How does a binder grip a surface made largely of loops, where greasy side chains lie among exposed backbone groups and acidic residues? It has to cover the nonpolar patches while offering partners to the polar atoms it shields from water. That is the problem this site on Lipase 1, from Erwiniaceae, poses for a nanobody of 114 residues.

Target sequence: MKPLHAQYLFCCATLSLLSPLPAMAWSDLTVFGDSLSDGGNVGRFTYDGATHPLYDEIVAQSLGDNLRPSSQGGSNYAEGGAVAVPAINPLFNTQDQLDSYLAARGGRADSDGLYIHWIGGNDLAAAALAPPRCPADSG

Starting nanobody: QVQLQESGGGLVQAGGSLRLSCAASGSDISDYYAGWYRQAPGKQREFVAISYDYYIEYAGSVKGRFTISRDNAKNTVYLQMNSLEPEDTAVYYCNVYRRGVNYWGQGTQVTVSA

Folding the sequences together gives this model.
Amino acid sequence: MKPLHAQYLFCCATLSLLSPLPAMAWSDLTVFGDSLSDGGNVGRFTYDGATHPLYDEIVAQSLGDNLRPSSQGGSNYAEGGAVAVPAINPLFNTQDQLDSYLAARGGRADSDGLYIHWIGGNDLAAAALAPPRCPADSG
Amino acid sequence: QVQLQESGGGLVQAGGSLRLSCAASGSDISDYYAGWYRQAPGKQREFVAISYDYYIEYAGSVKGRFTISRDNAKNTVYLQMNSLEPEDTAVYYCNVYRRGVNYWGQGTQVTVSA
């Protein structure tokens, strides 16, 4: 009985010589927005509560980051019900979120940071409920 | 510093109703989101309802059955719970929130029997 294939002299142990590629250096993901982005400052606004990650948490995980609410020392400043235009809601808006972010950083934005700013839904809902009048720039 | 005290919890039959109250002291809550969260045994705390001015939001599982309201003159937030189901059994927590700071009450037990 003769084997069809003789011996092969090549070794399979060559893989450990490869260095990992350098990770992309970036400092942090920072998020501003409303209930679509809120990871737990006001709440998590999913139908079943807490079992599924939000879109911004999925993005953070894909980047190797752990996005936590700013109320827990993280960089997710989003708040359910927030608006873009301060005149609509002077206490819960993305300008206030930005002010809180800058305050936490001594007044300086992170120039190496990645930012998500997703807002406007609550502003549109407020405009749709307002009495009819001449068009005004509500933001 | 805000202090919160819940009341109105208890045992109720399925289909019944309860009204929770949360009295706040130490600060005027009119400048805060005020709301309710709940935690069933072995589960994470979950959002139930929140209010500020005209903004009101409910968890999908309670919408149409629960109603949040406020009396800012009494510094109090309420949760009217109707058509209660056994799945609503939990400790209910009052919460107020502003600018990254949460204040919590000690919780009140709601038990809904079949």

Residues are numbered sequentially along each chain, not by an antibody scheme. All structures and effects on binding here come from computer modelling, not from measurement. Each candidate carries one swap and is compared with the reference, the best design up to that point.

## Candidate 1: position 100

What happens when the binder's glycine 100, in CDR3, is changed to leucine? Predicted binding is much weaker, and the reference stands.

Gly100 only grazes the target's Ser71 and Glu79. With leucine, the complex cannot be modelled reliably, so there are no new contacts to read. A bulky hydrocarbon may be a poor fit among these polar neighbours.

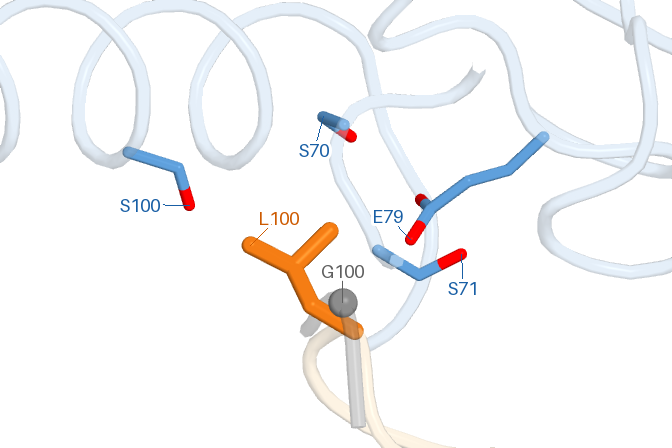
Glycine 100 to leucine near the target's Ser70, Ser71, Glu79 and Ser100, with the old residue gray, the new one orange and the target's residues blue. Throughout, dashed lines are the polar contacts of just the one model drawn; some don't hold up in repeat predictions, and the text doesn't count them.

## Candidate 2: position 52

How does the design fare with a swap of tyrosine 52 to aspartate in CDR2? Predicted binding is stronger, and this candidate becomes the reference.

Tyr52 lies against the target's Asn89, Leu91 and Phe92. Asp52 gives up that packing and forms a hydrogen bond with Asn89, whose amide is a natural partner for a carboxylate. Meanwhile the binder's Tyr54 settles against the target's Asn89 and Pro90, and the binder's Asp31 loses touch with Leu91. The gain may come from the hydrogen bond, the new placement of Tyr54, or both.

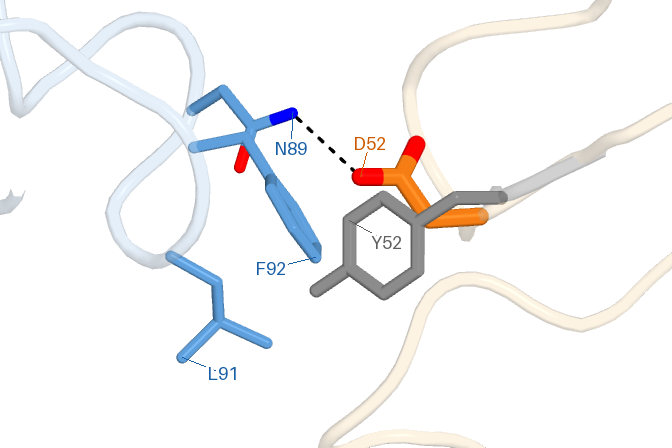
Tyrosine 52 to aspartate beside the target's Asn89, Leu91 and Phe92.

## Candidate 3: position 97

What does a swap of tyrosine 97 to tryptophan do in the binder's CDR3? It makes predicted binding far weaker and is not kept.

Tyr97 nestles among the target's Asn41, Val42, Glu79 and Phe92, and hydrogen bonds to Glu79. The tryptophan version yields no dependable arrangement of the two proteins. Its ring system is wider and holds its hydrogen bond donor elsewhere, so it probably cannot reproduce that fit.

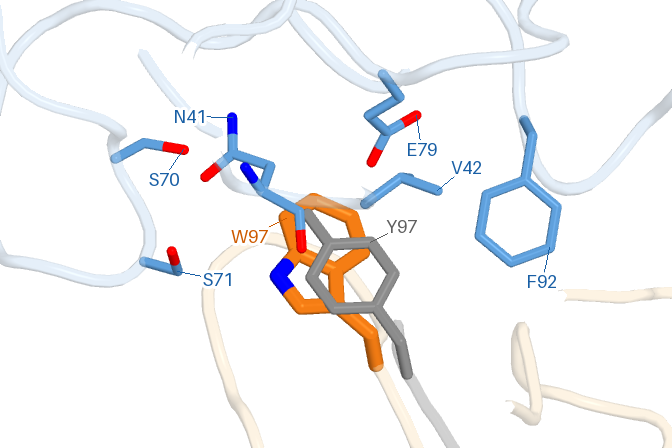
Tyrosine 97 to tryptophan among the target's Asn41, Val42, Glu79 and Phe92.

## Candidate 4: position 97

And if the binder's tyrosine 97 goes to aspartate? Predicted binding is again much weaker, leaving the reference unchanged.

This complex is also too uncertain to inspect. Aspartate lacks the ring that meets the target's Val42 and Phe92, and it would bring a negative charge toward Glu79, where tyrosine offers a hydrogen bond. Either could account for the loss.

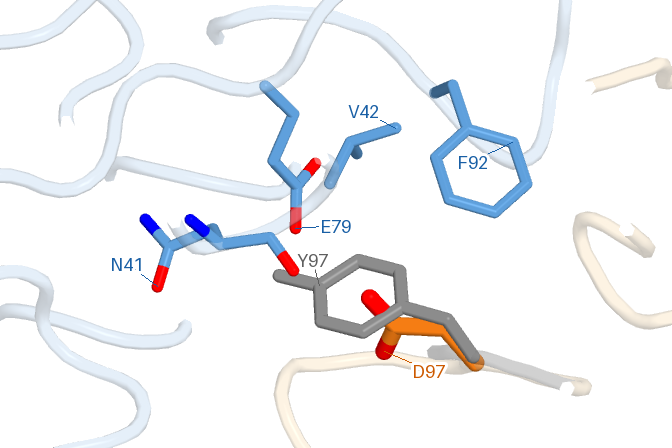
Tyrosine 97 to aspartate, laid onto the earlier design's pose, with the target's Asn41, Val42, Glu79 and Phe92.

## Candidate 5: position 33

What follows from changing the binder's tyrosine 33, in CDR1, to glutamate? The candidate is set aside, with far weaker predicted binding.

Tyr33 rests against the target's Val42 and Phe92 and hydrogen bonds to the backbone of Gly80. Glu33 still reaches both nonpolar residues but loses the bond. It also puts a charge where a ring had been, which likely makes burial against this patch costly.

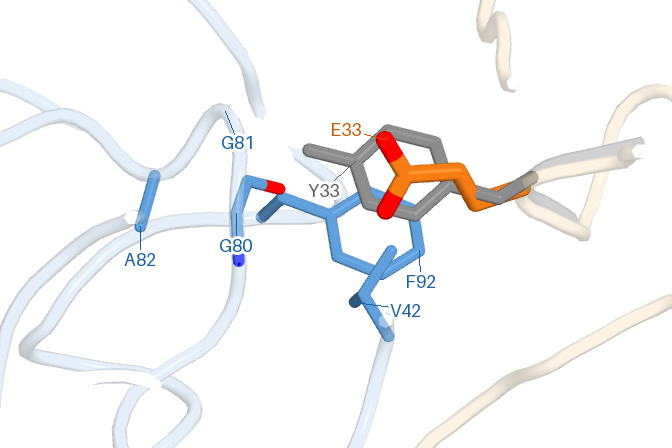
Tyrosine 33 to glutamate near the target's Val42, Gly80 and Phe92.

## Candidate 6: position 100

How does the binder respond to a swap of glycine 100 to serine? Predicted binding is stronger, so serine joins Asp52 in the new reference.

Where glycine merely brushes the target's Ser71 and Glu79, serine fits against Ser70 and Ser71 and hydrogen bonds to Ser70. Taken with the leucine result, this suggests a polar niche that rewards a small hydroxyl side chain.

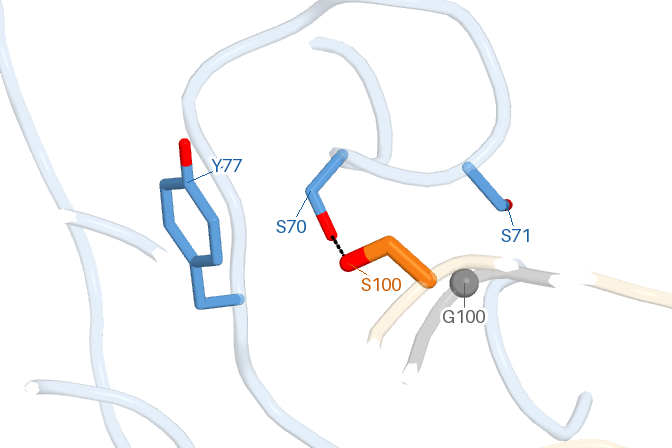
Glycine 100 to serine beside the target's Ser70, Ser71 and Tyr77.

## Candidate 7: position 33

What is the effect of taking the binder's tyrosine 33 to tryptophan? Predicted binding is much weaker, and tyrosine stays.

Trp33 keeps the contacts with the target's Val42 and Phe92 and the hydrogen bond to the Gly80 backbone, and adds packing against Gly80 and Gly81. Elsewhere, the binder's Ile50 meets the target's Phe45 and its Asp52 meets Phe92, while its Tyr55 leaves Gly80. These contacts do not explain so large a loss. The bigger ring may crowd its neighbours, but the safer lesson is that added contact does not guarantee a better design.

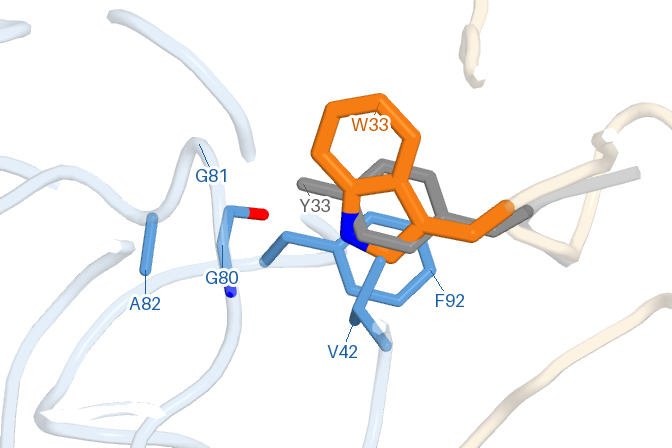
Tyrosine 33 to tryptophan near the target's Val42, Gly80, Gly81 and Phe92.

## Candidate 8: position 97

With serine now at binder position 100, what does tyrosine 97 to tryptophan give? It gives far weaker predicted binding, and the reference holds.

Tyr97 still has its bond to the target's Glu79 and its place among Asn41, Val42 and Phe92, whereas tryptophan again produces no trustworthy complex. The nearby serine evidently does not make this swap tolerable.

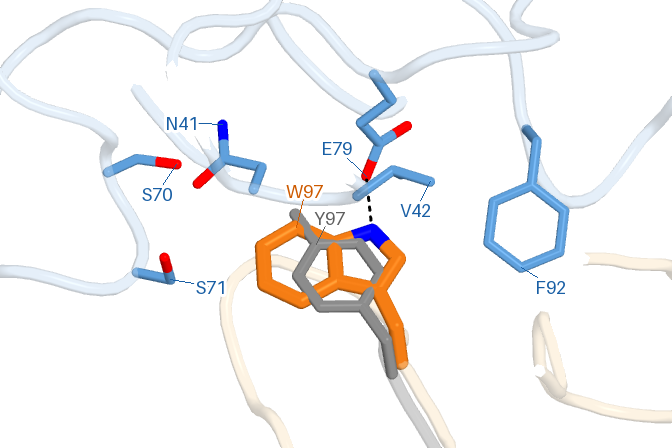
Tyrosine 97 to tryptophan, with the target's Asn41, Val42, Ser71, Glu79 and Phe92.

## Candidate 9: position 100

What comes of swapping the binder's serine 100 to histidine? Predicted binding is weaker, so serine remains.

His100 preserves the hydrogen bond to the target's Ser70 and the packing against Ser70 and Ser71. It also touches Tyr77 and hydrogen bonds to the target's own Ser100. The contacts alone do not account for the decline, though fitting and dehydrating a larger polar group may cost more than it returns.

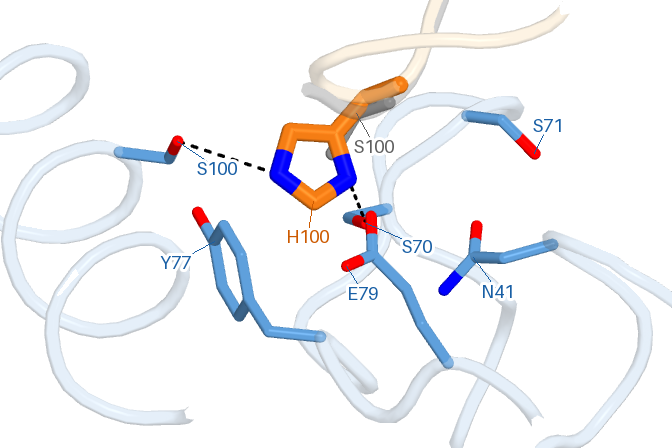
Serine 100 to histidine near the target's Ser70, Ser71, Tyr77 and Ser100.

## Candidate 10: position 100

Where does a swap of the binder's serine 100 to asparagine lead? It too leads to weaker predicted binding and is dropped.

Asn100 hydrogen bonds to the target's Ser70 and sits against Ser70 and Ser71, just as serine does, so the contacts offer no explanation. Across the residues tried here, the simplest inference is that a hydrogen bond helps most when it comes with very little bulk.

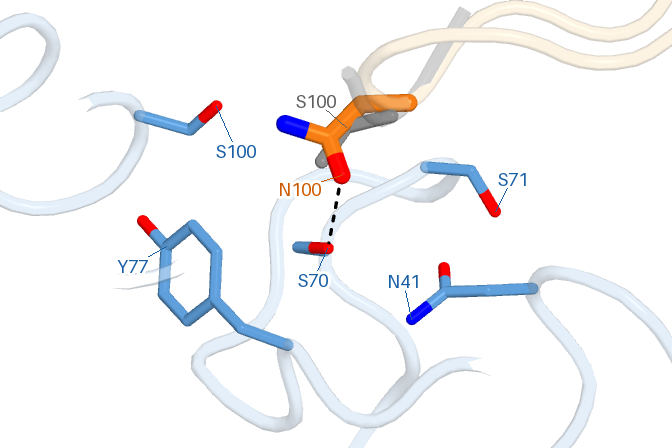
Serine 100 to asparagine beside the target's Ser70 and Ser71.

## Candidate 11: position 102

Further along CDR3, what does asparagine 102 to histidine do? Predicted binding becomes stronger, and the swap is carried forward with Asp52 and Ser100.

Asn102 has only glancing contact with the target's Asn41 and Ser71. His102 forms a hydrogen bond to the backbone of Asn41, and the binder's framework residue Phe47 gains contact with the target's Val42. The imidazole plausibly reaches a backbone group that the shorter amide misses, and the closer seating on Val42 may also contribute.

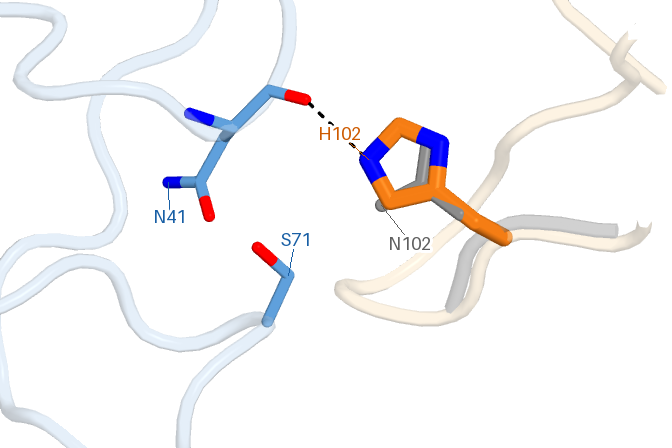
Asparagine 102 to histidine near the target's Asn41 and Ser71.

## Candidate 12: position 97

How does the binder's tyrosine 97 to arginine compare with this reference? Its predicted binding is much weaker, and it goes no further.

Tyr97 now lies against the target's Asn41, Glu79 and Phe92, still bonded to Glu79. Arginine could in principle pair with that carboxylate, but no credible complex emerges. An opposite charge apparently cannot substitute for a rigid ring with a well-placed hydroxyl.

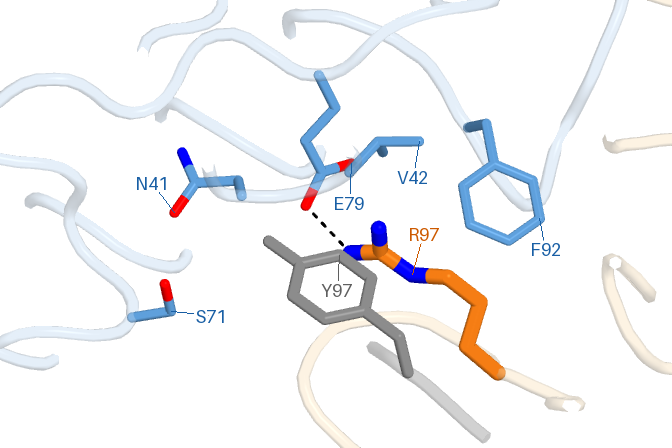
Tyrosine 97 to arginine among the target's Asn41, Val42, Glu79 and Phe92.

## Candidate 13: position 97

With His102 present in the binder, what is the result of tyrosine 97 to tryptophan? Once more predicted binding is far weaker, and tyrosine is retained.

This time there are contacts to examine. Trp97 touches the target's Asn41, Val42 and Ser71, but loses the hydrogen bond to Glu79 and the packing against Glu79 and Phe92. The binder's Asp52 picks up contact with Phe92. This supports the idea that the larger ring cannot take up tyrosine's position.

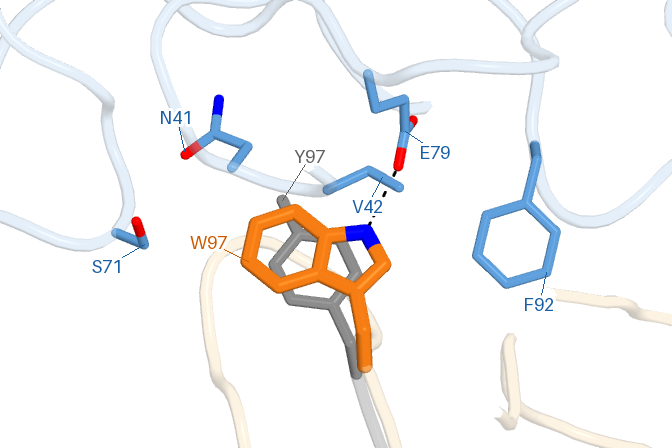
Tyrosine 97 to tryptophan, with the target's Asn41, Val42, Ser71, Glu79 and Phe92.

## Candidate 14: position 98

What changes when the binder's arginine 98, in CDR3, becomes glycine? Predicted binding is weaker, so the reference keeps arginine.

In the reference, Arg98 lies along the target's Leu91 and Phe92 and forms a salt bridge with Asp96. Its long chain suits the nonpolar pair and its charged tip suits the acid. Gly98 keeps only faint contact with Phe92. The lost packing and charge pairing likely explain the result, perhaps along with a floppier loop.

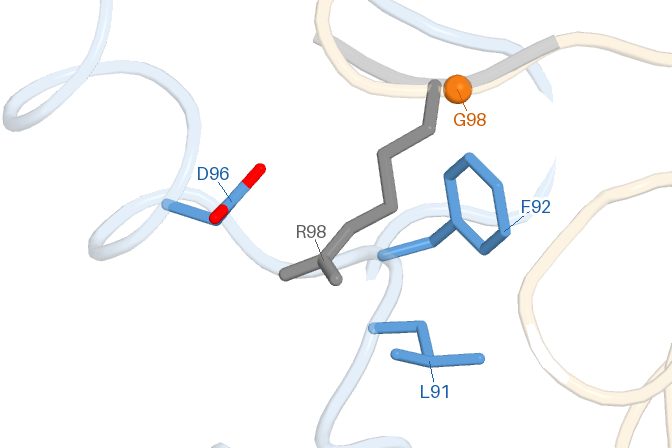
Arginine 98 to glycine beside the target's Leu91, Phe92 and Asp96.

## Candidate 15: position 33

What does the swap of the binder's tyrosine 33 to asparagine bring? Much weaker predicted binding keeps it out of the reference.

Asn33 still touches the target's Phe92 but loses Val42 and the bond to the Gly80 backbone. The binder's Phe47 also leaves Val42, while its Asp52 gains Phe92. Asparagine is probably too short to span the patch. Since glutamate and tryptophan also fare badly, tyrosine's particular size and shape seem to matter as well as its hydrogen bond.

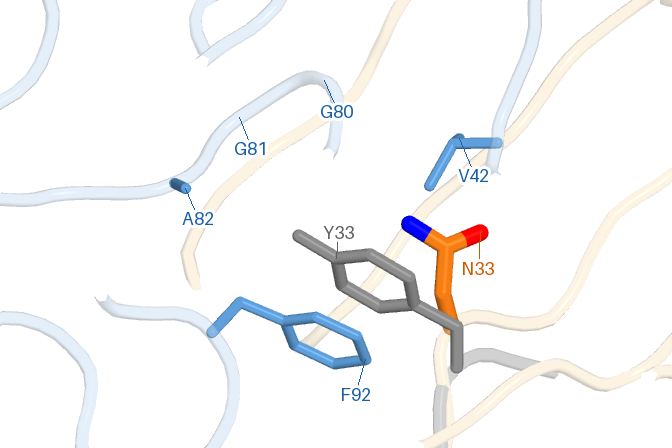
Tyrosine 33 to asparagine near the target's Val42, Gly80 and Phe92.

## Candidate 16: position 97

What about changing the binder's tyrosine 97 to leucine? Predicted binding is weaker, and the reference stays as it is.

Leu97 contacts the target's Val42 but gives up Asn41, Phe92 and Glu79, including the hydrogen bond. The binder's Asp52 again meets Phe92. The loss is milder than with tryptophan, aspartate or arginine, possibly because a compact, uncharged side chain is easier to accommodate even when it cannot do tyrosine's job.

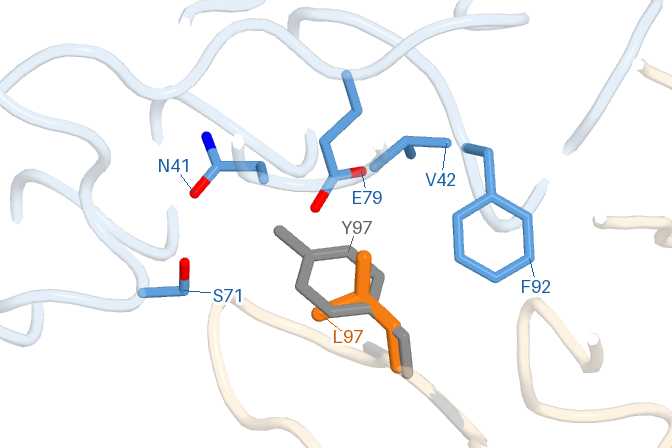
Tyrosine 97 to leucine among the target's Asn41, Val42, Glu79 and Phe92.

## What this target wants

The best design is candidate 11, which combines tyrosine 52 to aspartate, glycine 100 to serine and asparagine 102 to histidine. Its predicted binding is far stronger than that of the starting nanobody, and its interface is modelled with confidence.

Final nanobody: QVQLQESGGGLVQAGGSLRLSCAASGSDISDYYAGWYRQAPGKQREFVAISDDYYIEYAGSVKGRFTISRDNAKNTVYLQMNSLEPEDTAVYYCNVYRRSVHYWGQGTQVTVSA

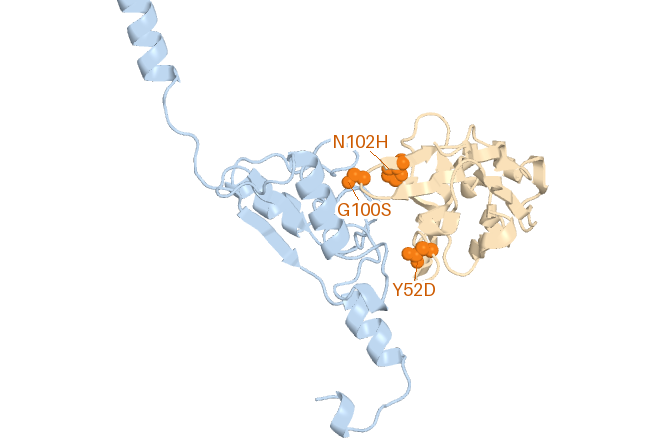
The whole final complex, with the target pale blue, the binder pale orange and the side chains that differ from the start as orange spheres.

The predictions favor tyrosine at binder positions 33 and 97. Both rings meet the target's Phe92, with Tyr33 bonding to the Gly80 backbone and Tyr97 to Glu79. They also favor arginine over glycine at binder position 98, where it covers the target's Leu91 and Phe92 and pairs with Asp96.

Around these anchors, they favor well-placed hydrogen bonding groups on the binder: aspartate at 52 for the target's Asn89, serine at 100 for Ser70, and histidine at 102 for the Asn41 backbone.

Other binder residues contribute modelled contacts but are untested. Tyr37, Phe47, Ile50 and Glu57 cover the target's Val42 and Phe45 between them. Tyr54 meets Asn89 and Pro90, Tyr55 meets Gly80 and Gly81, and Arg99 forms salt bridges with Asp96 and Asp99.

The predictions argue against replacing either anchoring tyrosine with a larger ring, a charged group or a shorter side chain, against stripping the side chain from position 98, and against going bulkier than serine at position 100.